# Side-chain replacements in a minibinder against an aspartyl protease

The starting design is a 63-residue minibinder modelled against an aspartyl protease, or possibly one domain of it, from the Terrabacteria group.

Target sequence: MVEPAVITEDMGKIYTSITVINRADQIRAEDGMIAPEQIRSLTLENVLVDTGATTLCLVPEVISRLGLQLLKEVDVATAKGIGKARIFRDATLIIAGREGTFECLELPGGQNNLLGVIPLEALGLEPDLRSQKLRVLPTESNETYLTILSNKIAL

Starting binder: MFDDDYDYFIFYSYSGDGFSRDELRRFIAILAREMRRAARRGDFRRYRAARRVFALFLRLLRQ

The binder's long N-terminal loop pairs backbone to backbone with the target: I10 with target G52 and T54, F11 with target A77, and S13 with target D75. Binder F19 covers the target strand from D75 to A77. From the binder's two helices, E34 hydrogen-bonds to target T51, R46 forms a salt bridge with target D50, and V53, L56 and F57 rest along the target stretch from A77 to I82.

All structures and binding effects here are computed, not measured.

## Step 1: Y6->W

Y6->W is predicted to destabilize the complex. The tyrosine lies against target T78 and L107, whereas tryptophan finds no lasting partner, and binder I10 loses contact with target L114. The larger ring may not fit the same space.

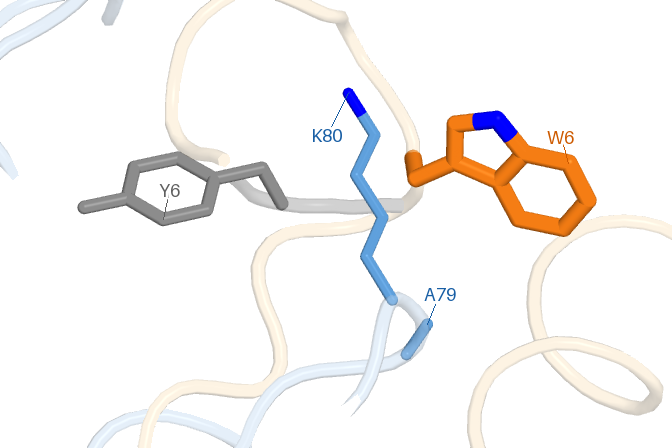
Y6->W near target A79 and K80, with the old binder laid onto the new pose, the old side chain gray, the new orange and the target blue. In every panel, a dashed line is a polar contact in that particular model; some don't hold up in repeat predictions, and the text doesn't count them.

## Step 2: I10->Q

For I10->Q, the predicted call is reduced binding. Glutamine keeps the backbone hydrogen bonds to target G52 and T54 but gives up isoleucine's contacts with target A53 and L114. A polar amide probably suits this nonpolar patch less well.

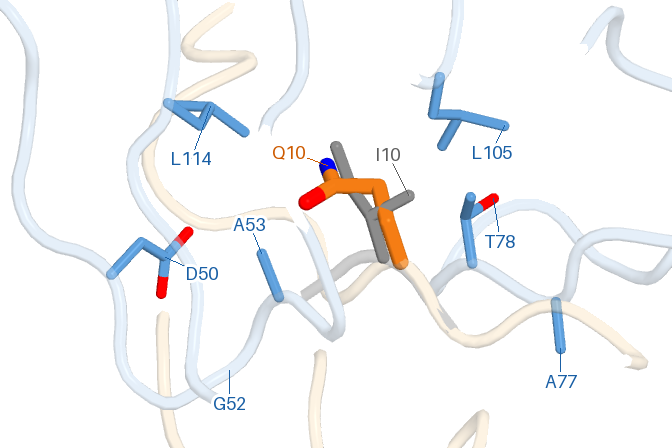
I10->Q among target G52, A53, L105 and L114.

## Step 3: D7->Y and F9->W

The modelled complex suggests that D7->Y with F9->W greatly loosens binding. Beforehand, binder D7 only grazes the target and F9 rests on target G52. The variant cannot be placed reliably, so its contacts offer no explanation.

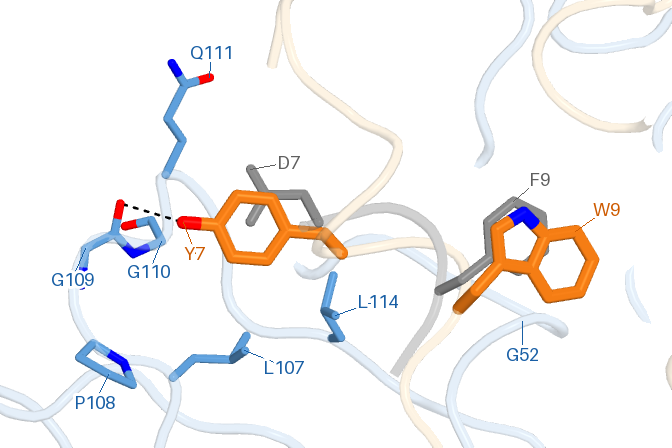
D7->Y and F9->W near target G52, G110 and L114.

## Step 4: I10->L and F19->M

If I10->L and F19->M are made, binding is expected to be far poorer. Both retain hydrophobic character, yet no dependable pose emerges. Shape may matter against target A53 and L114 or along the target strand, but the two effects cannot be separated.

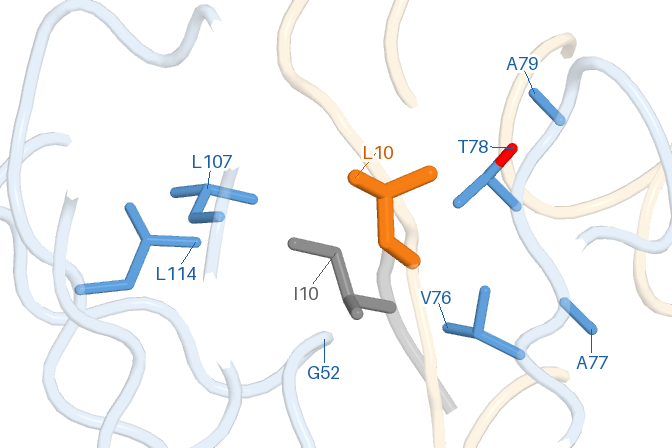
I10->L near target G52, T78 and L114, with the variant laid onto the earlier pose.

## Step 5: F11->Y and F19->S

For F11->Y with F19->S, the computed call is strongly unfavorable. One adds a hydroxyl to the residue paired with target A77, and the other removes the ring covering target D75 to A77. The resulting pose is uncertain, and either replacement could be responsible.

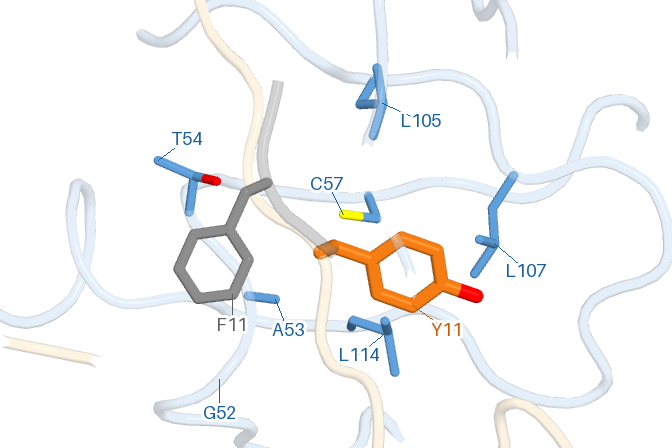
F11->Y near target G52, A53 and T54, with the variant laid onto the earlier pose.

## Step 6: D5->N

Set against the running best, D5->N is about indistinguishable in predicted binding. Neither the acid nor the amide engages the target consistently, so this charge seems unimportant. Binder F2 picks up a contact with target L107, but the replacement is not kept.

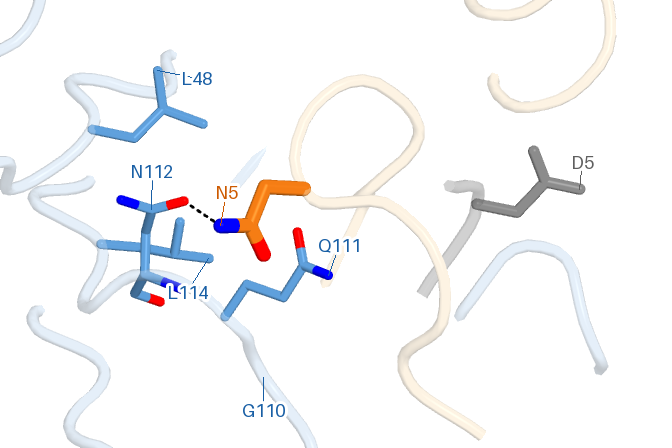
D5->N near target G110, Q111 and N112, with the old binder laid onto the new pose.

## Step 7: F11->V

F11->V greatly destabilizes the modelled complex. Phenylalanine pairs with target A77 through its backbone, but with valine the binder has no well-defined placement. Since valine has the same backbone groups, the ring may help seat the loop.

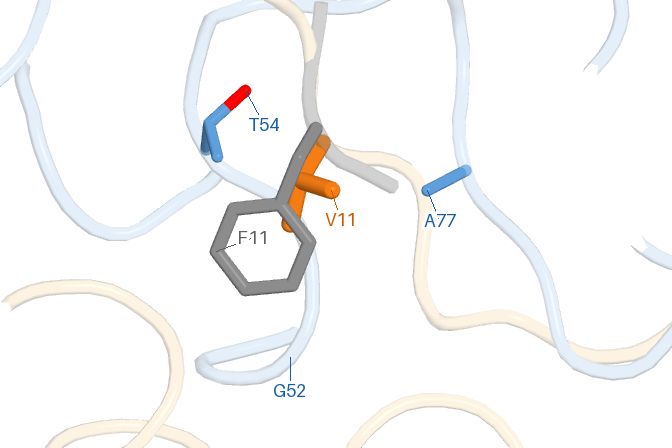
F11->V beside target G52, T54 and A77.

## Step 8: F11->I

The prediction for F11->I is sharply reduced binding. Isoleucine is larger than valine, yet the pose is again unresolved. A branched aliphatic group apparently cannot stand in for the flat ring. The starting design remains the running best.

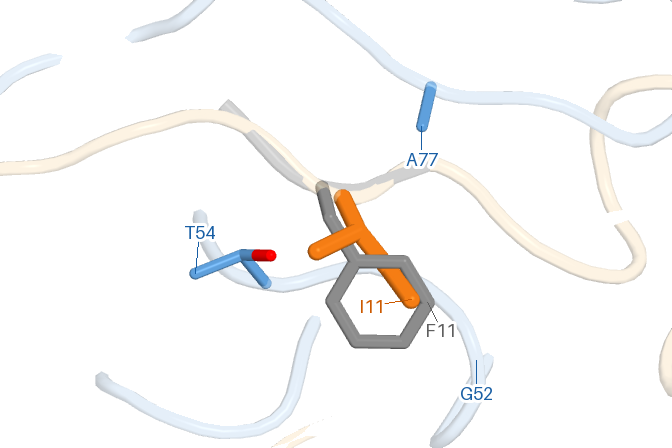
F11->I beside target G52, T54 and A77.

## Step 9: Y14->S and F27->Y

The modelled complex suggests that Y14->S with F27->Y tightens binding. Serine preserves the loop's backbone hydrogen bond to target K72, which evidently needs no ring. In the first helix, tyrosine settles against target T54, which phenylalanine only brushes, while binder I10 loses target L114. Neither replacement can take sole credit, and both enter the running best.

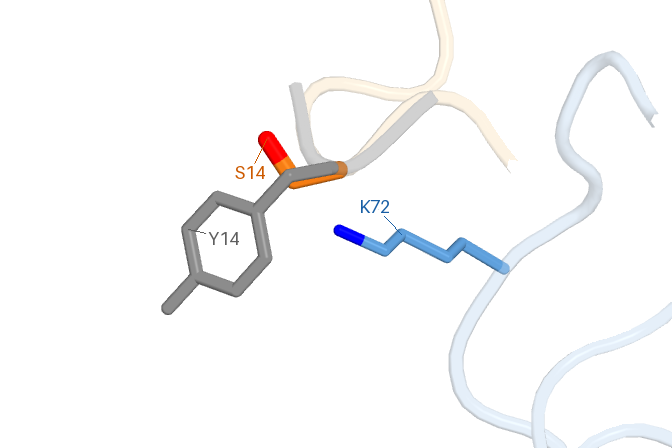
Y14->S beside target K72.

## Step 10: F9->W

With F9->W alone, binding is expected to be much poorer. Both rings lie against target G52, so the contacts do not explain the drop. Glycine lets a neighbor approach the backbone closely, and an indole may be too bulky there.

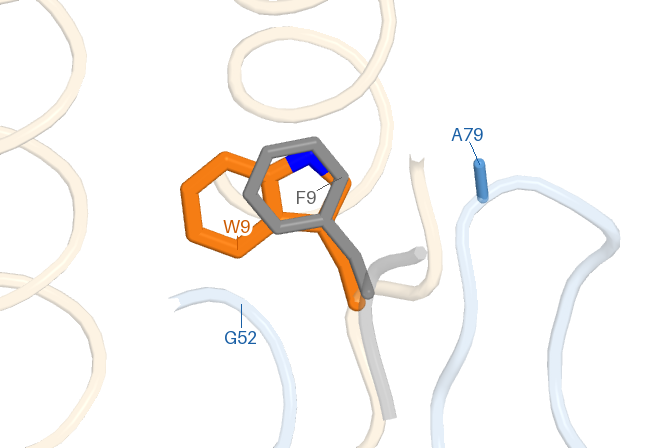
F9->W near target G52 and A79.

## Step 11: Y27->L

The computed call on Y27->L is unfavorable. Leucine loses the contact with target T54, and the binder loop's contacts shift. S13 and S14 each lose a hydrogen bond, to target D75 and K72 respectively, and F19 leaves target D75. New contacts from binder I10 and G16 do not compensate, suggesting that a ring here helps position the loop.

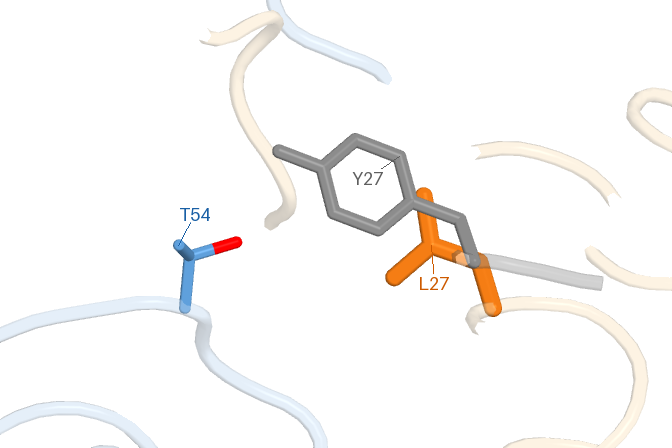
Y27->L beside target T54.

## Step 12: F9->Y

Against the running best, F9->Y has inferior predicted binding. The ring still meets target G52, and binder R52 gains target A79. However, binder Y27 loses target T54, and the salt bridge from binder R46 to target D50 breaks. The added hydroxyl may disturb how the helices sit.

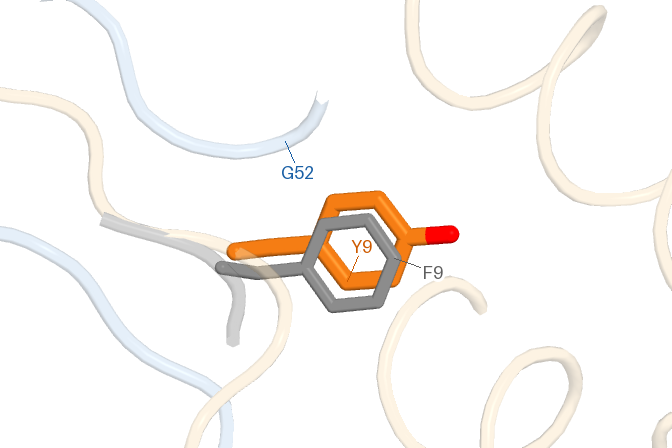
F9->Y beside target G52.

## Step 13: Y12->V

Y12->V is predicted to stabilize the complex and joins the running best. Valine keeps target T54 and V74, trades target T55 and I87 for L105, and adds a backbone hydrogen bond to target T54. Binder S15 and G16 gain backbone hydrogen bonds to target D75 and K84, although Y27 loses target T54. A compact residue that favors an extended backbone may let the loop lie closer to the target strand.

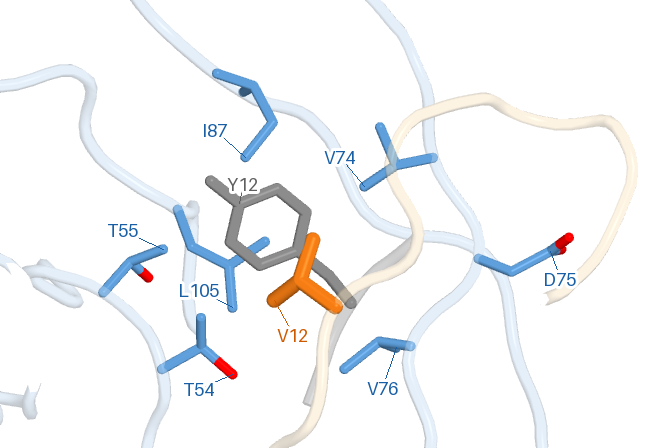
Y12->V among target T54, T55, V74, I87 and L105.

## Step 14: F57->Y

Modelling suggests that F57->Y loosens binding considerably. This second-helix residue still touches target A77, but binder S13, S15 and G16 lose hydrogen bonds. Binder G16 now pairs with target D75, and binder D17 approaches that same acidic residue. The hydroxyl may displace the loop, bringing like charges together.

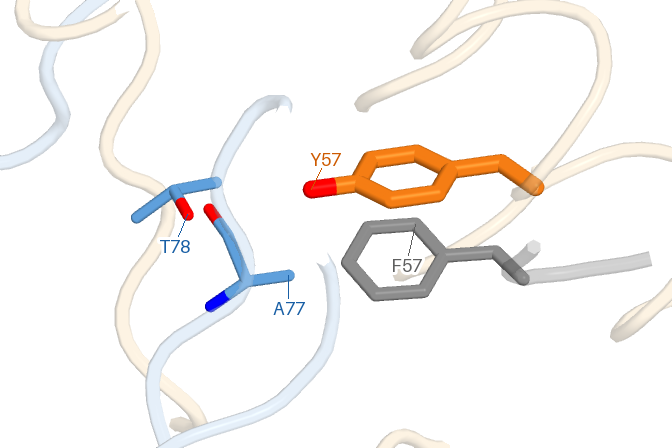
F57->Y beside target A77 and T78.

## Step 15: F9->I

If F9->I is made, binding is expected to be better, and it is carried forward. Isoleucine only skims target G52 and A77 to A79. Binder M1, Y8 and F11 gain contacts with target T78, L114 and G52 respectively, while I10 and V12 give up some around target A53 and T54. The smaller side chain may help by making room for its neighbors.

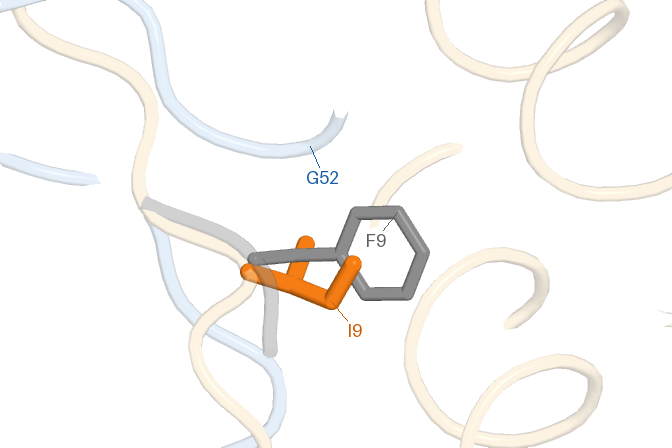
F9->I beside target G52.

## Step 16: F11->W

Compared with the running best, F11->W is far inferior in predicted binding. Tryptophan keeps the contacts with target G52, T54 and A77 and even adds a hydrogen bond to the backbone of target G52. Binder M1 and F2, however, lose target T78 and V76. Crowding is plausible, though these losses hardly explain so large a drop.

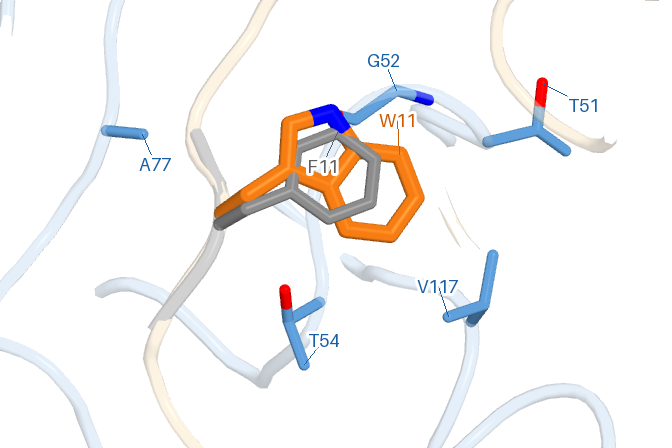
F11->W among target T51, G52, T54 and A77.

## The design with F9->I, Y12->V, Y14->S and F27->Y

Best design overall: MFDDDYDYIIFVSSSGDGFSRDELRRYIAILAREMRRAARRGDFRRYRAARRVFALFLRLLRQ

This design is predicted to bind far better than the start, and its interface is modelled with confidence. The loop's backbone pairing persists, and binder F2 lies among target V76, A85, L107 and P108. In this final model, binder Y27 touches target T54, while R37 and R41 reach target L129.

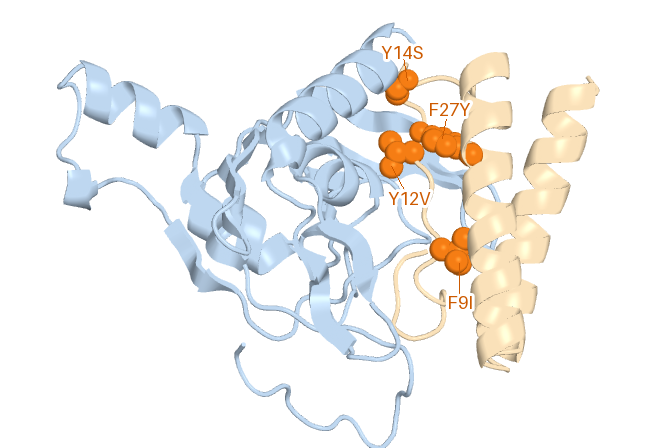
The final complex, with the target pale blue, the binder pale orange and side chains that differ from the start as orange spheres.

## What this target wants from a binder

The predictions favor an extended loop whose backbone, at binder positions 10 to 14, hydrogen-bonds to target G52, T54, K72, D75 and A77. Among the side chains tried, they prefer isoleucine at 9 and 10, phenylalanine at 11 and 57, valine at 12 and an aromatic ring at 27, with serine sufficient at 14. Binder F19 on the target strand, E34 at target T51 and R46 at target D50 also carry the interface, though none is tested alone.

The predictions disfavor larger rings at binder positions 6, 9 and 11, an added hydroxyl at 9 or 57, a polar amide at 10, and aliphatic substitutes at 11 or 27.